Side-chain replacements in a nanobody designed against Gloeobacter violaceus acylphosphatase

The target was acylphosphatase from Gloeobacter violaceus: MATAVRAHVWVGGKVQGVYFRAATREAAQRQGVAGWVRNLPDGRVEAVFEGPPAAVQRLIDWCRQGPPAAVVEQLRVAYELPEGLTHFEVLRS

The starting binder was a nanobody (VHH): QLQLVESGGGLVQAGGSMRLSCAASRNIEDMIMGWHRQAPGKQRELVAKIYFEETSYADSVKGRFTISRDNTKNTVYLQMNSLKVEDTAVYYCAALDLETVYVYWGQGTQVTVSS

Co-folded model of the target and the binder:
């Protein structure tokens, strides 16, 4: 079993109402990465990615751009111990 | 590189107590340390974690399990009280190195709780 990592990510900018959450799920599913994504009341998008280190890094890099309508202005990453997630979900805030 | 070696597992009756130890091959003071467990047919799940003085527990073990560490011995402990059959699993020690973003795992120690 490949070692999993968990990245906790906050994305700021014009990132809500621009398909960000759905696009994140689509990208995570292609990479076999578990986790979740949600909108925060302060206008940011919050996500968690659990999976192989390279796949998690590719998702973090994807979040710097986001979908075409997004304007990503800030990205914060904090690493955590994996929790054993098996699926990727879009959460209601 | 970091080596983690768990010990202290075995057979215990429900309601009993057991203490697991995780010996690290070098200093772990700056790492996030944790205990995970994997029951047969289930995914490995985080049970407890410790970072400096901050601890966190899975809901299923709150009030029964306590994580602690002794940095002078490079060792992390899991005190398990009021054990239930549902606690039966292989318990793994984990360390997250925040500089490299790498998670080290031990080989695990079996805990079996009989009724």
């Amino acid at each position: 079993m490949a070692t999993a990592v968990r990245a906790h990510v906050w994305v700021g900018g014009k990132v809500q109402g621009v398909y960000f959450r759905a696009a994140t799920r689509e990208a995570a599913q292609r990479q076999g990465v578990a986790g979740w994504v949600r909108n925060l009341p302060d206008g940011r998008v919050e996500a968690v990615f659990e999976g192989p280190p390279a796949a998690v890094q590719r998702l973090i890099d994807w979040c710097r751009q986001g979908p075409p309508a997004a304007v990503v202005e800030q990205l914060r990453v904090a690493y955590e111990l994996p929790e054993g997630l098996t699926h990727f979900e879009v959460l209601r805030s | 590189q970091l080596q983690l070696v768990e010990s202290g597992g075995g057979l215990v009756q429900a309601g009993g107590s057991m203490r697991l130890s995780c010996a690290a091959s070098r200093n772990i003071e700056d790492m996030i340390m944790g205990w995970h467990r994997q029951a047969p047919g289930k995914q490995r799940e985080l049970v407890a974690k410790i970072y400096f003085e901050e601890t966190s527990y899975a809901d299923s073990v709150k009030g029964r399990f306590t994580i602690s560490r002794d940095n002078t011995k490079n060792t992390v402990y899991l005190q398990m009280n009021s054990l239930k059959v549902e606690d039966t699993a292989v318990y793994y020690c984990a360390a997250l190195d925040l500089e490299t973003v790498y998670v080290y795992w031990g080989q695990g120690t079996q805990v079996t709780v009989s009724s």

The site comprised target strand residues V5, V77, A78 and Y79, with loop residues M1, A2, A4 and E80 to E83. At the outset, binder I32 in CDR1 rested on target L81. In CDR3, L96 lay across target Y79, E80 and L81, V101 met target Y79, and V103 met target P82. From the framework, H36 touched target L81 and hydrogen-bonded to the backbone of target P82, while L46 and Q43 contacted target E83 and T86, respectively.

Residues are numbered sequentially along each chain, not by an antibody scheme. All structures and binding effects described here were computed, and none was measured. Each step modified the best design so far, the incumbent, and was compared with it.

Carrying V101L/V103I, the binder was predicted to attach far less firmly. The valines had rested on target Y79 and P82, and the variant could not be placed reliably. Both replacements added bulk while remaining hydrophobic, which suggested limited room at one or both positions.

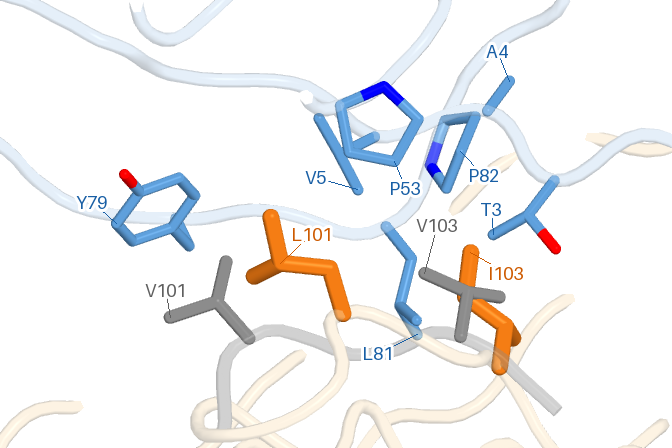
Binder V101L/V103I near target V5, Y79, L81 and P82, with old side chains gray, new ones orange and target residues blue. Throughout, dashed lines are the polar contacts of just the one model drawn; the text goes by what most predictions agree on, which may be fewer bonds.

Adding I32L was expected to weaken binding. Isoleucine had contacted target L81, whereas leucine yielded no dependable model of the complex. Because the two are isomers, the position of the side-chain branch probably mattered more than size.

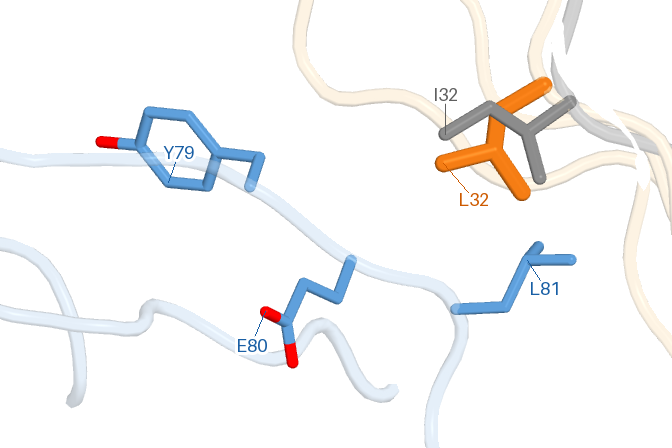
Binder I32L beside target Y79, E80 and L81.

With I32L/L98S, the modelled binder appeared to bind much less tightly, and its placement was again uncertain. Binder L98 had only grazed target Y79, yet the loss exceeded that for I32L alone, suggesting a further cost from the small, polar serine.

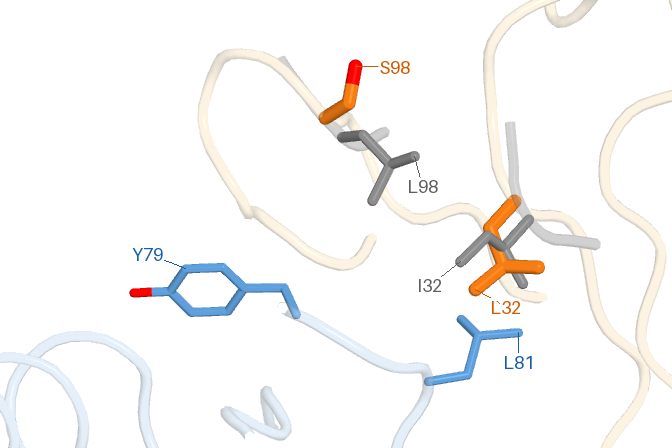
Binder I32L/L98S with target Y79 and L81.

For the G34F/A95Y variant, predicted affinity declined sharply. Both small residues had lain just within reach of target L81, and no convincing complex emerged with aromatic rings in their place. The rings may have filled space that the target leucine needed.

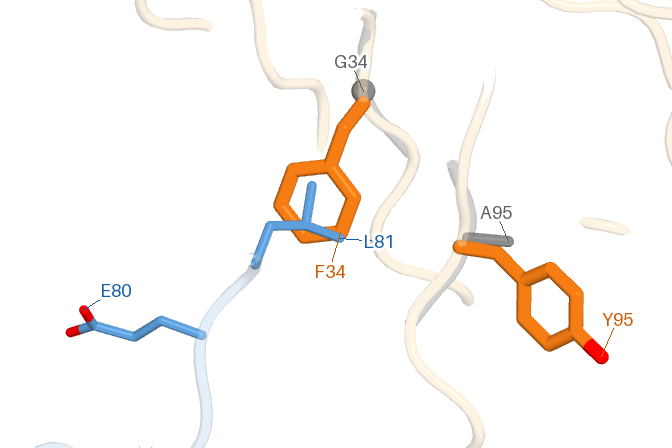
Binder G34F/A95Y, overlaid on the incumbent's pose, with target E80 and L81.

Bearing A95R/Y102F, the binder was computed to bind far less strongly, with no settled orientation. Binder A95 had brushed target L81, while Y102 had made no consistent contact. A long, charged arginine beside the target leucine seemed the likelier cause, although the replacements were not separated.

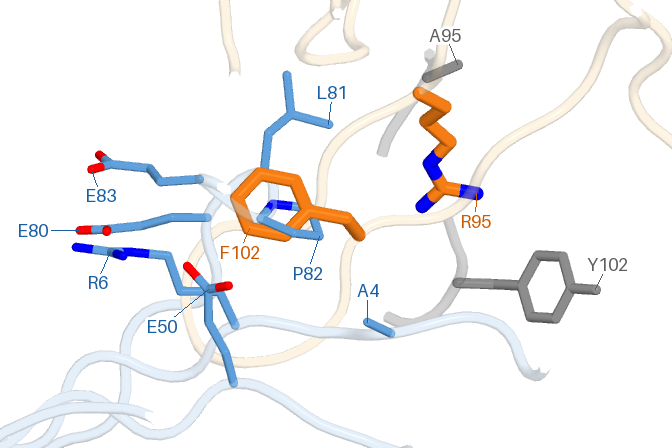
Binder A95R/Y102F, overlaid on the incumbent's pose, near target R6, E50 and E80 to E83.

Carrying A95V/V101Y, the binder was predicted to hold the target much less firmly. The original residues had bordered target L81 and Y79, respectively, and their successors could not be located with confidence. Either enlargement could have crowded the interface.

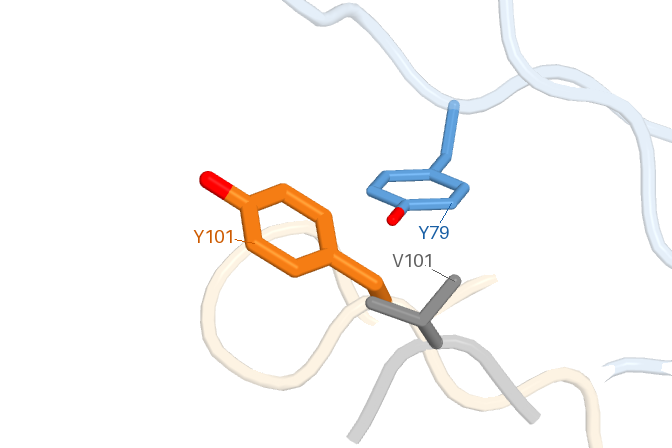
Binder V101Y beside target Y79.

Adding A94M/V103L was expected to make binding weaker. Binder A94 had marginally contacted target L81, and V103 had sat against target P82. With no trustworthy structure for the variant, the effect of methionine's length could not be distinguished from that of leucine's shape.

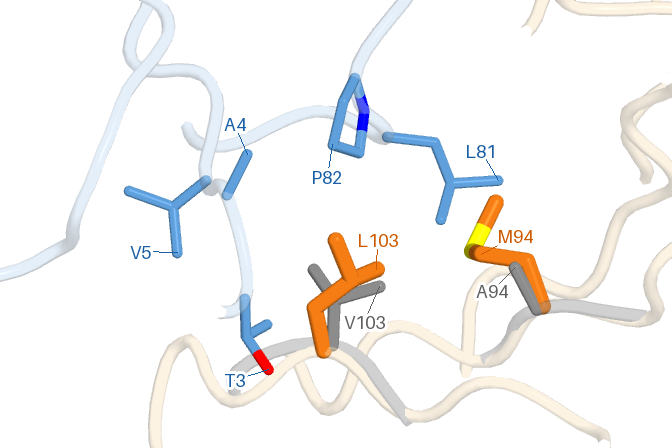
Binder A94M/V103L, overlaid on the incumbent's pose, near target V5, L81 and P82.

With L98V/V103Q, the binder appeared far less tightly bound in the prediction, which gave no clear arrangement of the chains. Polar glutamine was plausibly a poor substitute for valine against the nonpolar ring of target P82, though shortening binder L98 near target Y79 may also have contributed.

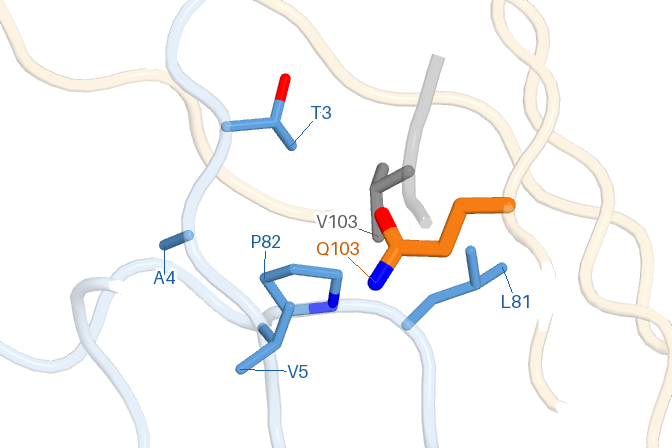
Binder V103Q near target T3, A4, V5, L81 and P82.

For the M33V/G34E variant, computed affinity fell steeply. Both original residues had lightly touched target L81, and no reliable complex remained. Glutamate would have brought bulk and charge to a hydrophobic neighbour, a plausible penalty, but the loss of methionine could not be discounted.

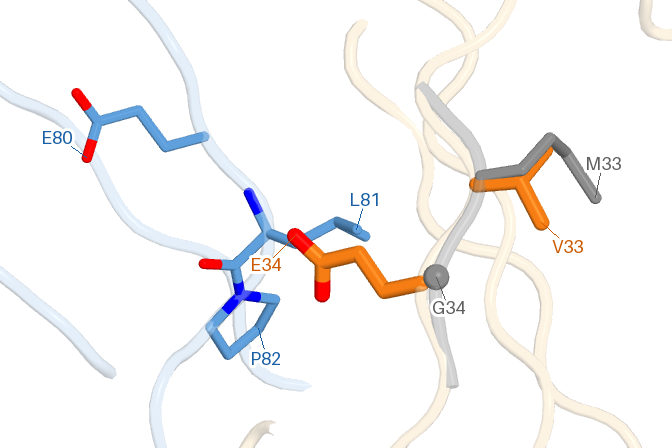
Binder M33V/G34E, overlaid on the incumbent's pose, with target E80, L81 and P82.

Bearing A94I/V101I, the binder was predicted to bind with about the same strength. I94 now packed against target L81 and P82, and I101 stayed on target Y79. Binder H36 exchanged its contact with target L81 for one with E83, and binder Q43 gained a hydrogen bond to target T86. Some added bulk was thus tolerated at these positions, but the rearranged contacts brought no net benefit, and the starting design remained the incumbent.

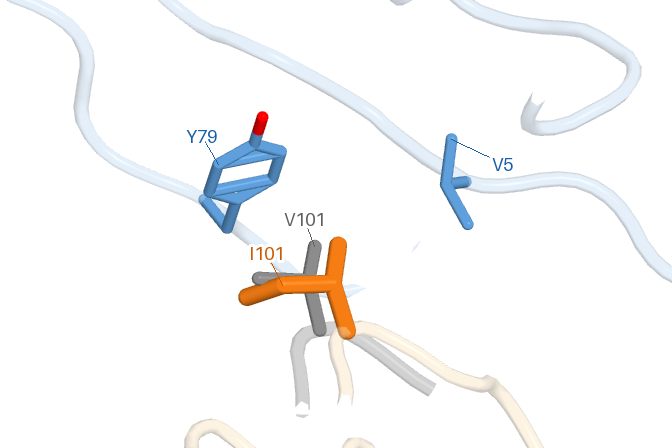
Binder V101I with target V5 and Y79.

Carrying V101P, the binder was expected to attach about as firmly as before. Proline preserved the contact with target Y79, and binder V103 additionally reached target L81. The compact ring apparently served as well as valine against the tyrosine, and the replacement was not adopted.

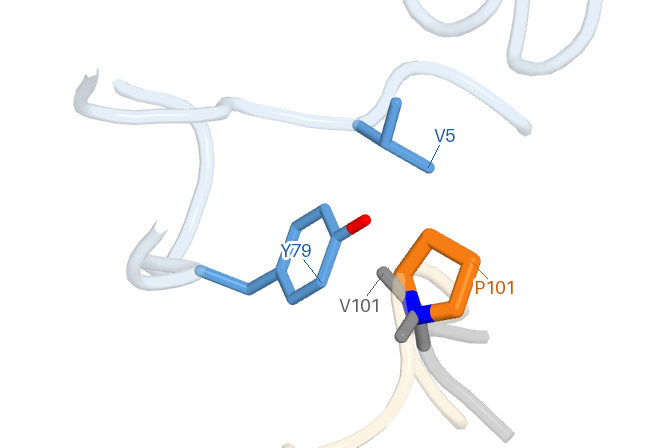
Binder V101P with target V5 and Y79.

Adding G34A made predicted binding much weaker. Glycine had scarcely touched target L81, yet one extra methyl group left the binder without a credible placement. Position 34 probably needed either the empty space or the backbone freedom of glycine, which would also fit the earlier losses in variants containing phenylalanine or glutamate there.

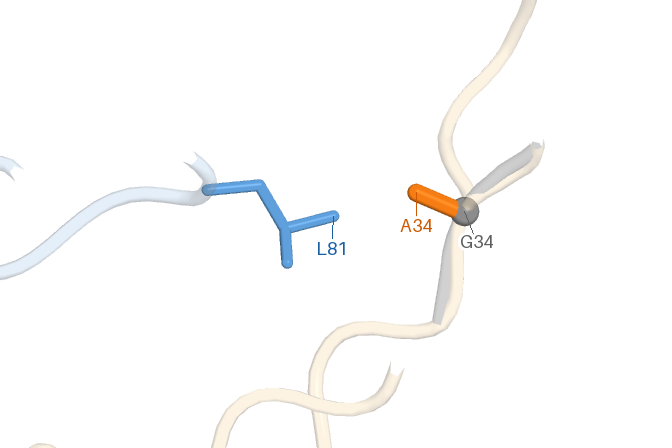
Binder G34A, overlaid on the incumbent's pose, beside target L81.

With T100L, the modelled binder appeared to bind more tightly, and this variant became the incumbent. Neither threonine nor leucine made a persistent target contact, although binder V103 shifted from target P82 to L81. The contacts did not explain the gain; an indirect effect on the shape of CDR3 was one possibility.

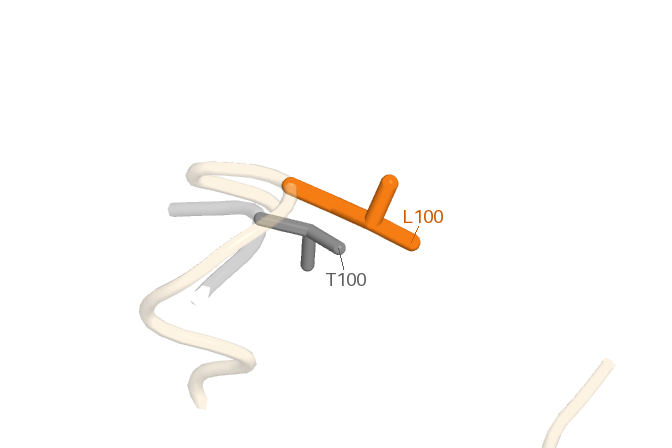
Binder T100L, with no target residue near enough to be drawn.

For V101P on this new background, predicted affinity declined. In the incumbent, V101 touched both V5 and Y79 of the target, whereas proline retained only Y79. A new contact between binder W105 and target P82 apparently did not compensate. A previously neutral replacement had therefore become costly once its neighbour changed.

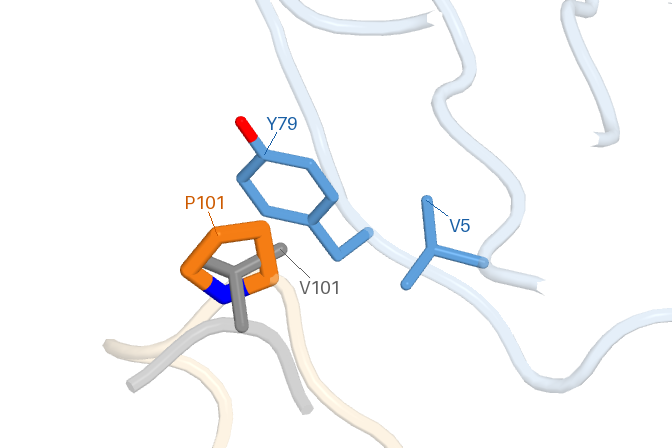
Binder V101P beside target V5 and Y79.

Bearing E53T/D97E, the binder was computed to bind less strongly. Neither position 53 in CDR2 nor position 97 in CDR3 engaged the target consistently, before or after, so the contacts left this loss unexplained.

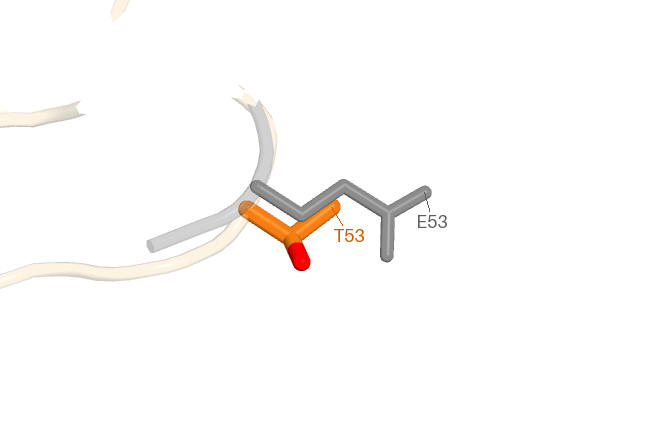
Binder E53T, with no target residue within drawing range.

Carrying L96V/V101P, the binder was predicted to attach far more firmly, and both replacements joined T100L in the incumbent. V96 still spanned target Y79, E80 and L81, while P101 kept target Y79 but not V5. Binder I32 now also reached target E80, binder K49 formed a salt bridge with target E83, and the backbone of binder L98 hydrogen-bonded to that of target Y79. Contacts from binder Q43 to target T86 and from binder V103 to target L81 were lost.

Since V101P alone had been unfavourable on the same background, shortening residue 96 made the difference, at least alongside proline. The smaller valine may have let CDR3 approach closely enough to pair with the target strand. L96V was not examined without proline.

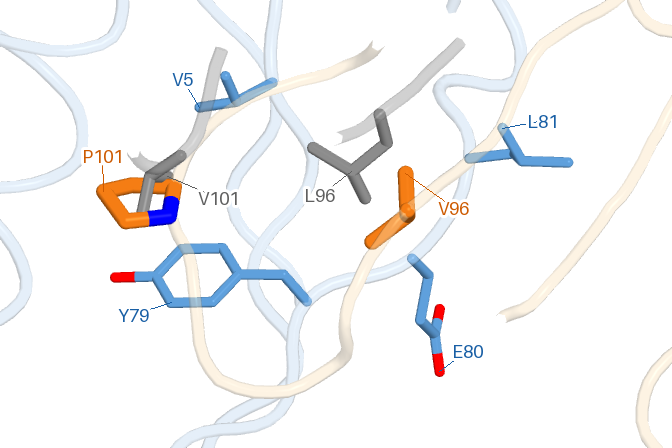
Binder L96V/V101P with target V5, Y79, E80 and L81.

Adding D97I/L100N was expected to weaken binding. Both positions only skimmed target Y79, before and after, so the contacts offered little explanation. The result agreed with a preference for leucine over a polar residue at position 100, but removing the aspartate might equally have mattered.

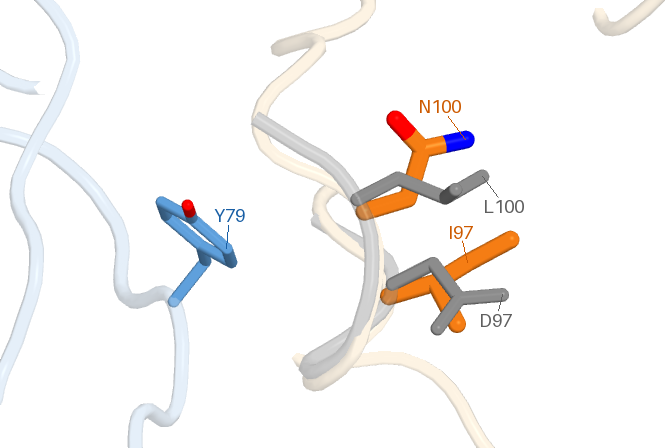
Binder D97I/L100N beside target Y79.

With V96L/P101N, the binder appeared to bind much less tightly in the model. Both positions kept their target partners, but the salt bridge to target E83, the backbone bond to target Y79 and the contact of binder I32 with target E80 all disappeared. Binder Q43 and V103 returned to target T86 and L81, respectively. This reversal supported the idea that leucine at 96 held the loop away, although asparagine may have shared responsibility.

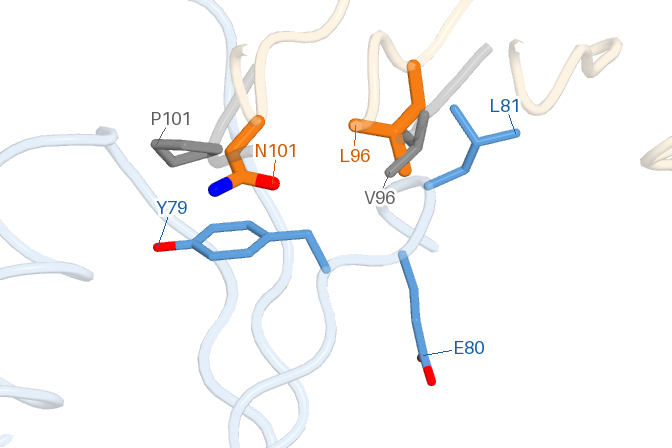
Binder V96L/P101N with target Y79, E80 and L81.

For the V96K variant, predicted affinity dropped markedly. Valine had fitted against target Y79, E80 and L81, whereas lysine gave no well-defined complex. Despite the nearby target glutamate, a long, charged side chain seemed unsuited to this closely packed position.

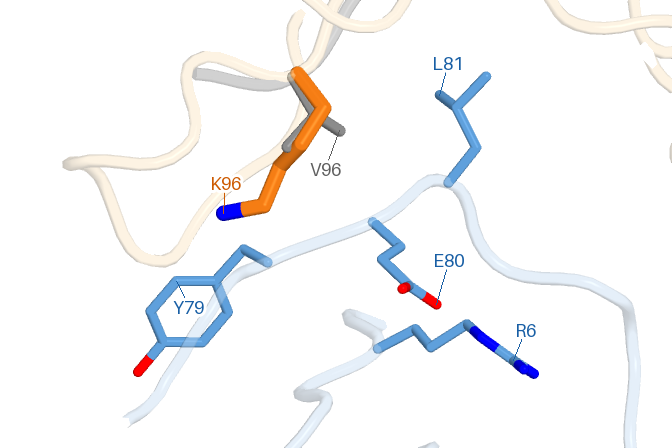
Binder V96K, overlaid on the incumbent's pose, with target R6, Y79, E80 and L81.

The best design overall carried L96V/T100L/V101P, had a confidently modelled interface and was predicted to bind far more strongly than the starting nanobody: QLQLVESGGGLVQAGGSMRLSCAASRNIEDMIMGWHRQAPGKQRELVAKIYFEETSYADSVKGRFTISRDNTKNTVYLQMNSLKVEDTAVYYCAAVDLELPYVYWGQGTQVTVSS

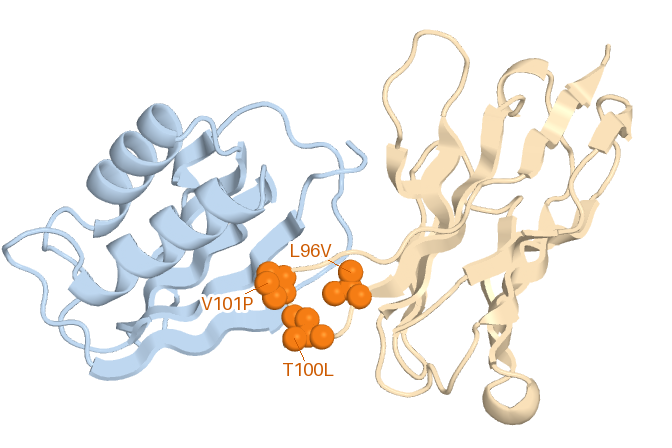
The final complex, with the target pale blue, the binder pale orange and the side chains of L96V/T100L/V101P as orange spheres.

Taken together, the predictions favoured a compact hydrophobic surface fitted against target Y79 to P82. On the binder, this meant valine at 96 across target Y79, E80 and L81, isoleucine at 32 against target E80 and L81, and valine at 103 on target P82, although position 103 was only ever changed in pairs. Proline at 101 suited target Y79 when accompanied by V96, and leucine at 100 helped with little direct contact. Binder H36 and L46 completed the packing around target L81. Polar links surrounded this core: binder K49 paired with target E83, the backbone of binder L98 bonded to that of target Y79, and binder H36 and W105 bonded to the target backbone at P82 and A2.

The predictions disfavoured even a methyl group at binder position 34, leucine at 32, and leucine or lysine in place of V96. Every variant that enlarged A95 or replaced V103 also fared worse, though each carried a second replacement. Around target L81, they favoured leaving room and matching shape over adding bulk or charge.